# Reshaping a nanobody interface on a thioredoxin family protein

The target is a thioredoxin family protein from Methyloversatilis discipulorum. Its binding site spans strands, neighbouring loops and a helical face, mixing hydrophobic and charged side chains.

Target sequence: MSLTVLCLCAEWCGTCRDFQTSFDEVSARRAADNCRWVDIEVHDELLARLDIEIESLPTLIILDDDGEVRFAGPIAPFLDVAMRLCRTADEGVLLADPDDVLVSRAPALVSALTDG

Starting nanobody: QVQLQESGGGLVQAGESLRLSCAASGGTLSSYDMGWFRQAPGKEREFVASILVSGVTLYAMDFVKGRFTISRDNSKNTLYLQMNSLKPEDTAVYYCAAGVEGFVFNRPDDYDYWGQGTQVTVSS

Backbone model:
């Protein structure tokens, strides 16, 4: 099973700039997964079209290969946090709240990014 | 420092609903990652659901999908677990727990403070 892991961030966010090295390490340790850094300013029209508002950064979105959202939301910006979320998603024991707006929009966001 | 007290357990028939409460004192509940766990006789504590400081909610996939809802009321400093369509296999002692580290937790060892537990018994 491979995950799709999006980290939504912005260049103006100091926490994001500090976290990028950690996310690069997540990508390296999880080479079989699709790990992507997503600049919310570069993709502002897509996010608006999908009615996605990101209120806190970094925001992580994790989908499994069946399209089930395992996590979507703000995270503490540490390597250990991101790695634990990915491992817990691998174990199949977490389900994100389907009534959460970001959770409901996440599959469409991933699809749009992979079509591009 | 935070102290947790569960309530709302009891005996119910299969198919009924029950809402558990976890009142927090000595600390502000919204400052913690909060979780519900359960333990049936002879089994280890199992993750049920969590609500993080950020507001993100997570559920155990295997037995709570679509039936249980975690929530909190910060004005009452109280965590809730709404349990619908209860089954005999949901019979357990239910515990609320609080963690200080801001990590996603599905293991009991990740939580620092625990309540005493409330018994839920679901008869067929």
């Amino acid at each position: 099973m491979s995950l799709t892991v999006l980290c939504l961030c912005a260049e103006w966010c100091g926490t994001c700039r500090d976290f990028q090295t950690s996310f690069d390490e997540v990508s390296a340790r999880r080479a079989a997964d699709n790990c992507r850094w997503v600049d919310i300013e570069v993709h502002d029209e897509l996010l608006a079209r999908l009615d996605i508002e990101i209120e806190s950064l970094p925001t992580l979105i994790i989908l499994d290969d069946d399209g089930e959202v395992r996590f979507a939301g703000p995270i503490a910006p540490f390597l250990d946090v991101a790695m634990r979320l990915c491992r817990t998603a691998d174990e199949g024991v977490l389900l994100a709240d389907p009534d959460d707006v970001l959770v409901s929009r996440a599959p469409a966001l991933v699809s749009a990014l992979t079509d591009g | 420092q935070v102290q947790l007290q569960e309530s709302g357990g009891g005996l119910v028939q299969a198919g009924e609903s029950l809402r558990l409460s976890c009142a927090a004192s000595g600390g502000t509940l919204s400052s913690y990652d909060m979780g519900w766990f359960r333990q049936a006789p002879g089994k280890e504590r199992e993750f049920v659901a969590s609500i993080l400081v950020s507001g993100v909610t997570l559920y155990a996939m295997d037995f709570v999908k679509g039936r249980f809802t975690i929530s909190r009321d910060n004005s009452k400093n109280t965590l809730y677990l709404q349990m619908n369509s209860l089954k005999p296999e949901d019979t357990a002692v239910y515990y609320c727990a609080a963690g200080v580290e801001g990590f996603v937790f599905n293991r009991p060892d990740d939580y620092d403070y625990w309540g005493q537990g409330t018994q839920v018994t679901v008869s067929s």

Numbering is sequential along each chain, with no antibody scheme applied. All structures and effects described here are computed predictions, not measurements.

Initially, the binder's CDR2 and adjacent framework lie along target residues Phe71 to Pro74 and Val93 to Asp97, while CDR3 reaches target Val81, Arg84 and Glu91. Each step makes replacements in the binder and is compared with the running best, at first the starting nanobody.

## 1. Positions 54 and 59

With Ser54→Asp and Tyr59→Arg in CDR2, the binder is predicted to bind far worse. Ser54 rests on target Pro74, while Tyr59 pairs its backbone with target Leu95 and packs on target Asp97. The variant has no reliable pose, so neither new charge can be singled out. Both are dropped.

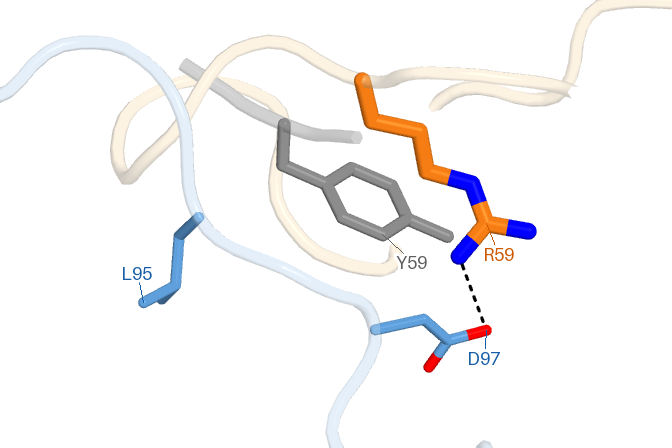
Tyr59→Arg beside target Leu95 and Asp97, with the old side chain gray, the new one orange and target residues blue. Throughout, dashed lines are the polar contacts of just the one model drawn; the text follows the consensus of the predictions, so the two can differ.

## 2. Position 56

Val56→Leu lowers predicted affinity and is discarded. This CDR2 valine sits against target Phe71 and Gly73. Leucine is also hydrophobic but reaches farther, which may suit this spot poorly, although the model cannot place the variant with confidence.

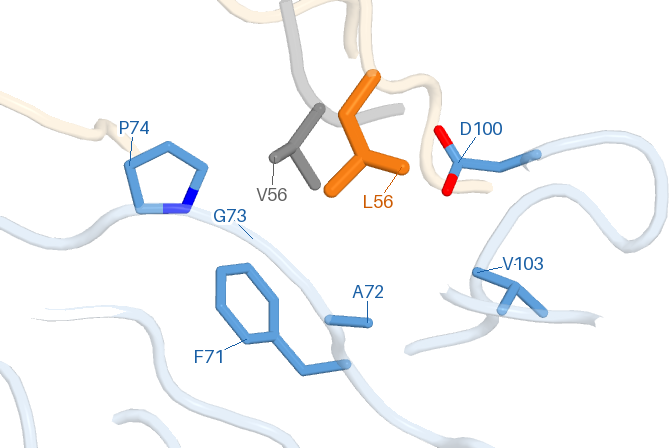
Val56→Leu near target Phe71, Gly73 and Pro74.

## 3. Positions 56, 58 and 110

Combining Val56→Trp, Leu58→Ile and Asp110→Glu makes predicted affinity fall sharply. Binder Val56 and Leu58 share target Phe71, Leu58 also touches target Leu94, and Asp110 in CDR3 forms a salt bridge with target Arg84. Added bulk, shifted branching or a longer acid could each interfere, but no dependable pose emerges. None is kept.

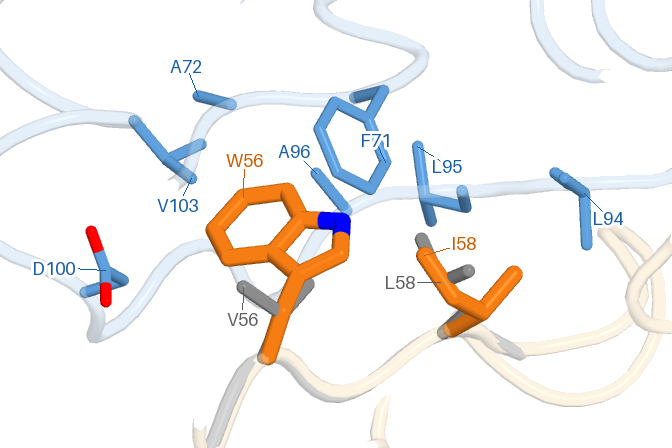
Val56→Trp and Leu58→Ile, laid onto the earlier design's pose, near target Phe71, Ala72 and Leu94.

## 4. Positions 58, 103 and 107

Leu58→Pro, Phe103→Ser and Arg107→Lys together are predicted to be strongly deleterious. The original residues contact target Phe71 and Leu94, Val81, and Glu91, respectively. Proline constrains the backbone and serine sheds hydrophobic surface, while lysine preserves the charge. With the pose uncertain, the cause is unresolved, and the starting nanobody stays.

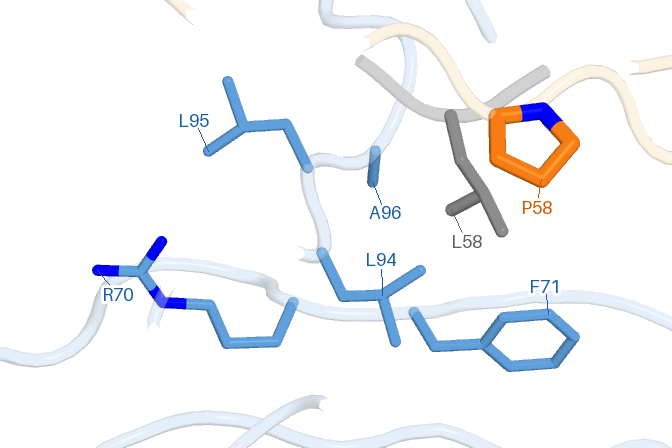
Leu58→Pro near target Phe71, Leu94 and Ala96.

## 5. Position 57

Thr57→Ile in CDR2 raises predicted affinity. Both residues pair their backbone with target Asp97, but isoleucine trades threonine's additional hydrogen bond to that residue for packing. A polar bond that competes with water may be worth less than a larger contact surface. This variant becomes the running best.

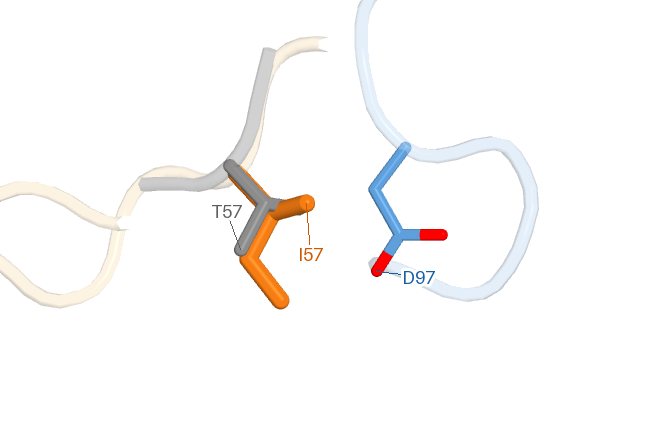
Thr57→Ile beside target Asp97.

## 6. Positions 31, 102 and 105

With Ser31→Asp, Gly102→Leu and Phe105→Ile, the binder is predicted to bind better. Position 31 in CDR1 has no lasting target contact either way. In CDR3, Gly102 only grazes target Val81, whereas leucine packs against target Ala76 and Phe78. Position 105 moves from target Leu85 to Leu94. New hydrophobic packing is a plausible explanation, though no replacement is isolated. All three are carried forward.

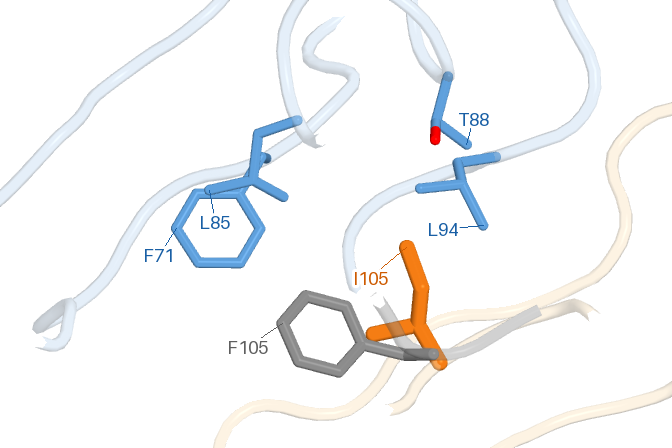
Phe105→Ile among target Phe71, Leu85, Thr88 and Leu94.

## 7. Position 57

Predicted affinity falls with the reversion Ile57→Thr. The extra hydrogen bond to target Asp97 returns in place of packing, and binder Phe103 gains contact with target Phe71 and Ile75. These gains apparently do not compensate. Isoleucine is now favored in two backgrounds, and it stays.

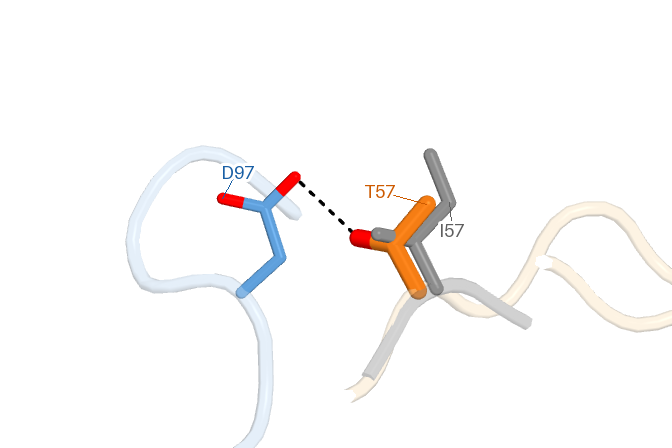
Ile57→Thr next to target Asp97.

## 8. Position 103

Phe103→Thr in CDR3 is predicted to be deleterious. Phenylalanine packs on target Val81 and Arg84 and makes a backbone hydrogen bond to Arg84. Threonine keeps only the Arg84 packing, suggesting it is too small or polar here. Elsewhere, binder Ile105 loses target Leu94, while binder Val64 picks up target Leu95. The running best is unchanged.

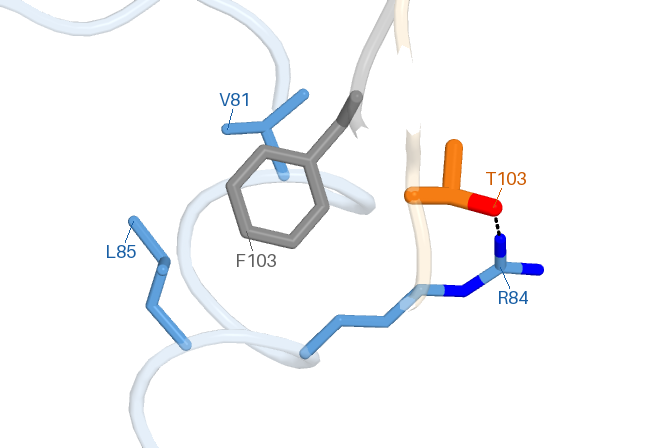
Phe103→Thr facing target Val81, Arg84 and Leu85.

## 9. Position 56

Val56→Leu, tried in the current background, gives much lower predicted affinity. Leucine still touches target Phe71, but leaves Gly73 and meets Asp100. It seems to exchange a close fit over glycine for a charged neighbour ill suited to a hydrocarbon side chain. Valine remains.

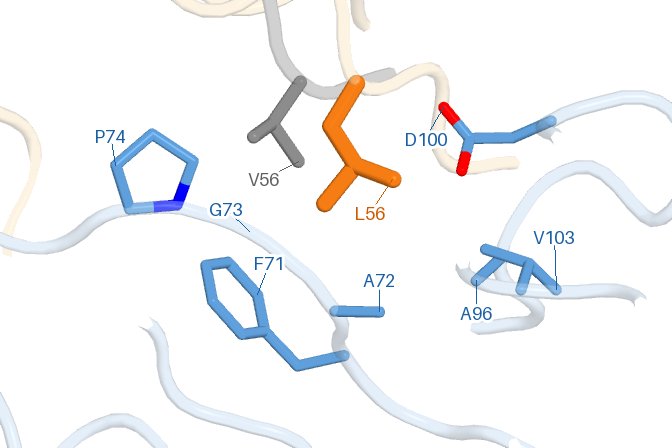
Val56→Leu among target Phe71, Gly73 and Asp100.

## 10. Positions 58 and 103

The pair Leu58→Ile and Phe103→Trp is predicted to bind far worse. Isoleucine branches closer to the backbone, which could disturb packing on target Phe71 and Leu94, and tryptophan needs more room by target Val81 and Arg84. No trustworthy pose is available to test either idea, and both replacements are dropped.

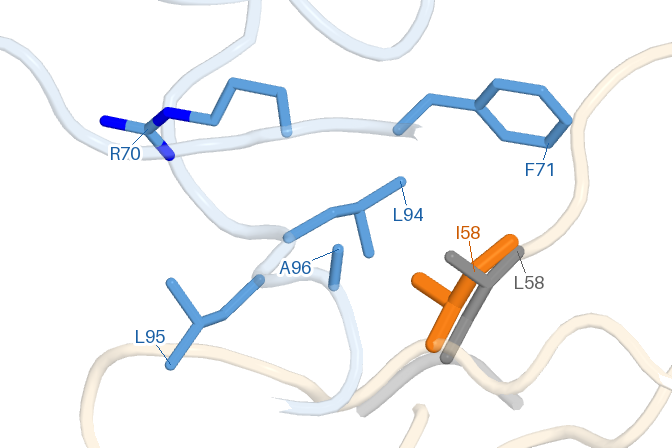
Leu58→Ile near target Phe71 and Leu94.

## 11. Positions 57 and 59

Predicted affinity drops steeply with Ile57→Pro and Tyr59→Trp. These CDR2 positions pair their backbones with target Asp97 and Leu95, respectively. Proline lacks an amide hydrogen and may disrupt that pairing, though the larger ring of tryptophan could also contribute. The variant's placement is uncertain, and it is set aside.

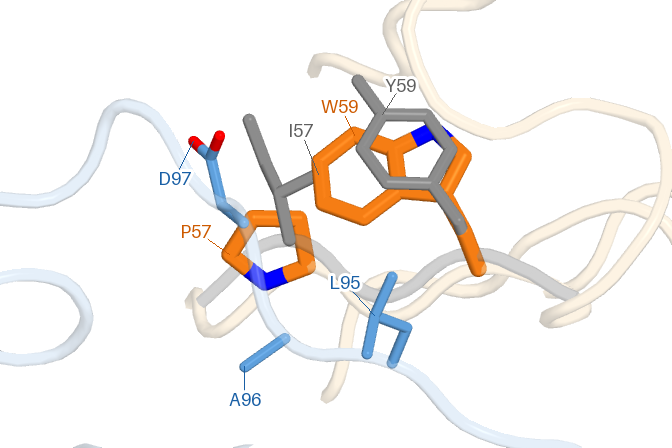
Tyr59→Trp and Ile57→Pro along target Leu95, Ala96 and Asp97.

## 12. Positions 103, 106 and 107

Phe103→Trp, Asn106→Leu and Arg107→Asp in CDR3 are together predicted to be highly deleterious. Tryptophan keeps target Val81 and reaches Ala76, but loses Arg84. Leucine packs on target Thr88, which asparagine only brushes. Arg107 by now lies near the like-charged target Arg84, yet aspartate finds no stable partner. Binder Phe47 and Ile105 both lose target Leu94. The lost packing may outweigh any relief of repulsion, and nothing is kept.

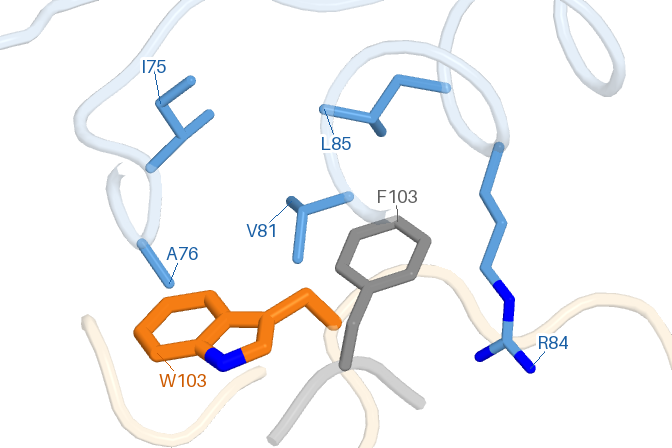
Phe103→Trp near target Ala76, Val81 and Arg84.

## 13. Position 106

With Asn106→Ser, predicted affinity is lower. Asparagine lightly touches target Thr88, Glu91, Val93 and Leu94, whereas serine grazes only Thr88 and Val93. Framework Phe47 of the binder also loses target Leu94. The shorter side chain probably leaves this corner underfilled, and it is not adopted.

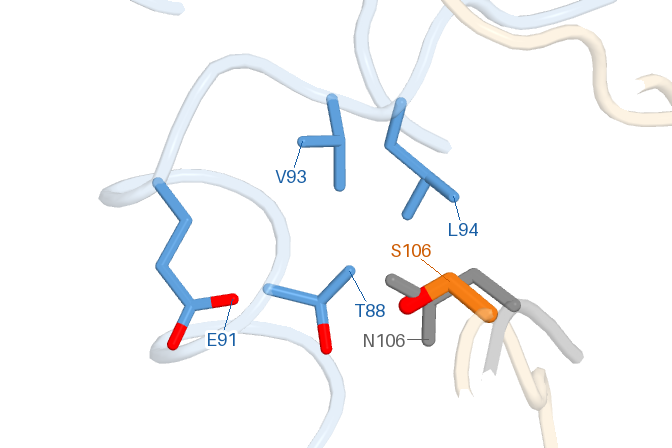
Asn106→Ser near target Thr88, Glu91, Val93 and Leu94.

## 14. Position 110

Asp110→Ala causes a large fall in predicted affinity. The salt bridge with target Arg84 disappears, and alanine makes no steady contact. The pose also shifts, and binder Met61 loses its packing on target Leu95. The charge pair thus appears to help position the whole binder, and aspartate is retained.

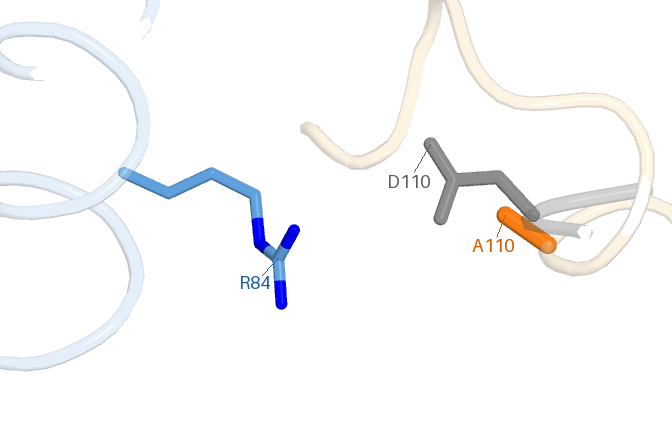
Asp110→Ala opposite target Arg84.

## 15. Position 110

The Asp110→Leu variant is predicted to bind much worse. Leucine resembles aspartate in shape but cannot form a salt bridge with target Arg84, and no convincing pose is found. Taken with alanine, this suggests that the charge matters more than the bulk. Asp110 stays.

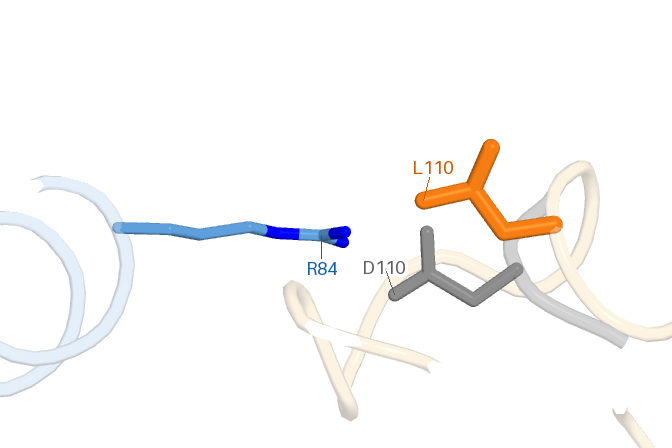
Asp110→Leu, laid onto the earlier design's pose, opposite target Arg84.

## 16. Positions 59, 102 and 106

Tyr59→Lys, Leu102→Tyr and Asn106→Ile together leave predicted affinity far lower. They remove the binder's ring by target Asp97, add a ring by target Ala76 and Phe78, and put a nonpolar residue near target Glu91. Without a reliable pose, the contacts cannot explain the loss. All three are discarded.

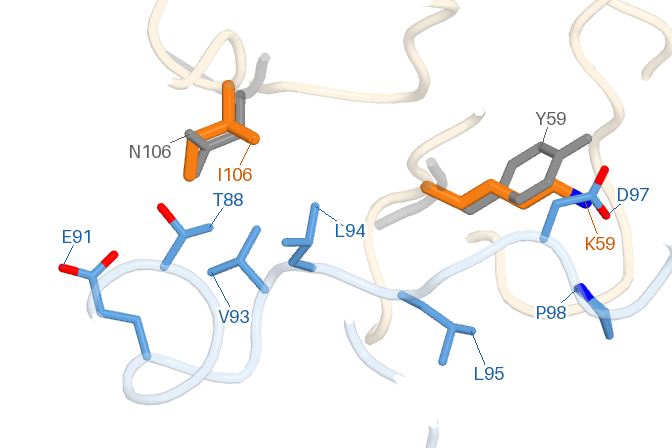
Tyr59→Lys and Asn106→Ile near target Thr88, Glu91, Leu95 and Asp97.

## 17. Positions 53 and 106

Val53→Trp with Asn106→His is predicted to be beneficial. In CDR2, Val53 has no persistent target contact, while tryptophan just reaches target Ile75 and Ala76. In CDR3, histidine turns asparagine's faint contacts into packing on target Thr88 and Leu94 and a hydrogen bond to Glu91. A polar ring plausibly suits this mixed surface, but the two replacements cannot be credited separately. Both join the running best.

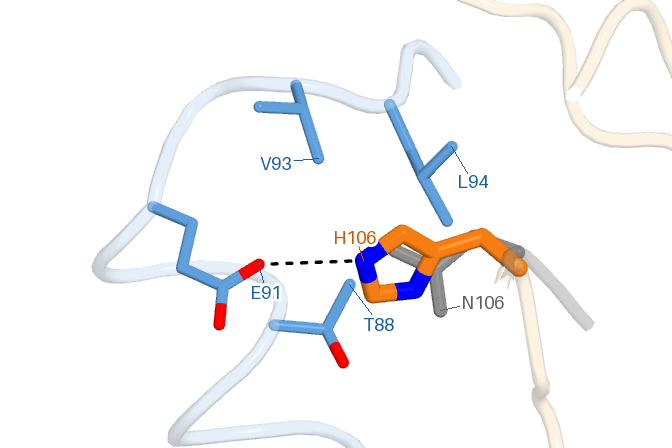
Asn106→His among target Thr88, Glu91, Val93 and Leu94.

## 18. Position 103

Predicted affinity rises with Phe103→Leu. In this background, phenylalanine packs on target Val81 and Arg84. Leucine keeps both, adds target Leu85 and regains the backbone hydrogen bond to Arg84. It may settle against the helix better than a flat ring, while supplying the hydrophobic reach that threonine lacks. The replacement is kept.

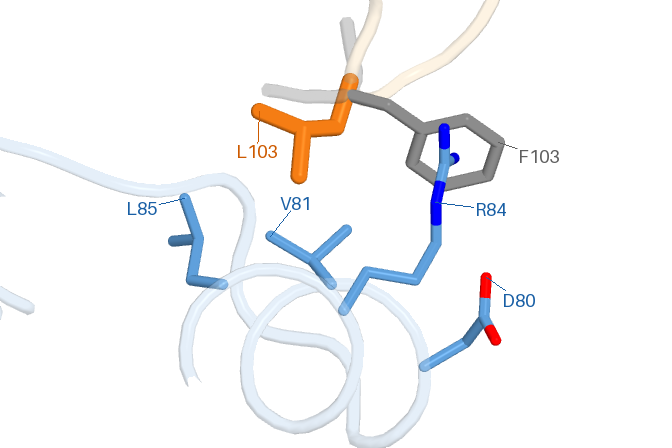
Phe103→Leu against target Val81, Arg84 and Leu85.

## The resulting design

The overall best is the design from step 18, carrying Ser31→Asp, Val53→Trp, Thr57→Ile, Gly102→Leu, Phe103→Leu, Phe105→Ile and Asn106→His. It is predicted to bind far better than the starting nanobody, with a confidently modelled interface.

Its sequence: QVQLQESGGGLVQAGESLRLSCAASGGTLSDYDMGWFRQAPGKEREFVASILWSGVILYAMDFVKGRFTISRDNSKNTLYLQMNSLKPEDTAVYYCAAGVELLVIHRPDDYDYWGQGTQVTVSS

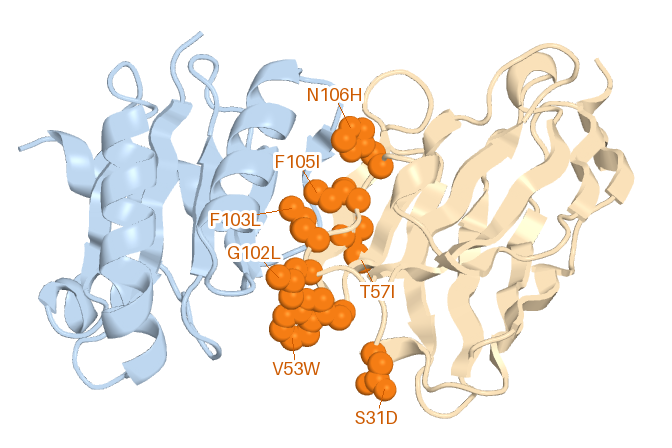
The whole final complex, with the target pale blue, the binder pale orange and side chains that differ from the start as orange spheres.

## What this target wants from a binder

The predictions favor preserving the backbone pairing of binder positions 57, 59 and 61 with target Asp97, Leu95 and Val93. Isoleucine is preferred to threonine at 57, and compact valine to leucine at 56, over target Phe71 and Gly73. Binder Leu58 and Tyr59 seem worth keeping, although they are only ever replaced alongside other residues.

In CDR3, the predictions favor aspartate at 110 opposite target Arg84, and a medium-sized aliphatic side chain, leucine, at 103 against target Val81, Arg84 and Leu85. Binder Leu102 on target Phe78 and His106 on target Leu94 also contribute contacts, but their support comes from combined replacements, as does that for Asp31, Trp53 and Ile105.

The clearest things to avoid, according to the predictions, are an uncharged residue at 110, a longer side chain at 56, and small polar residues at 103 or 106. Proline at 57 or 58 and tryptophan at 103 appear only in combinations predicted to bind far worse, so they warrant caution too.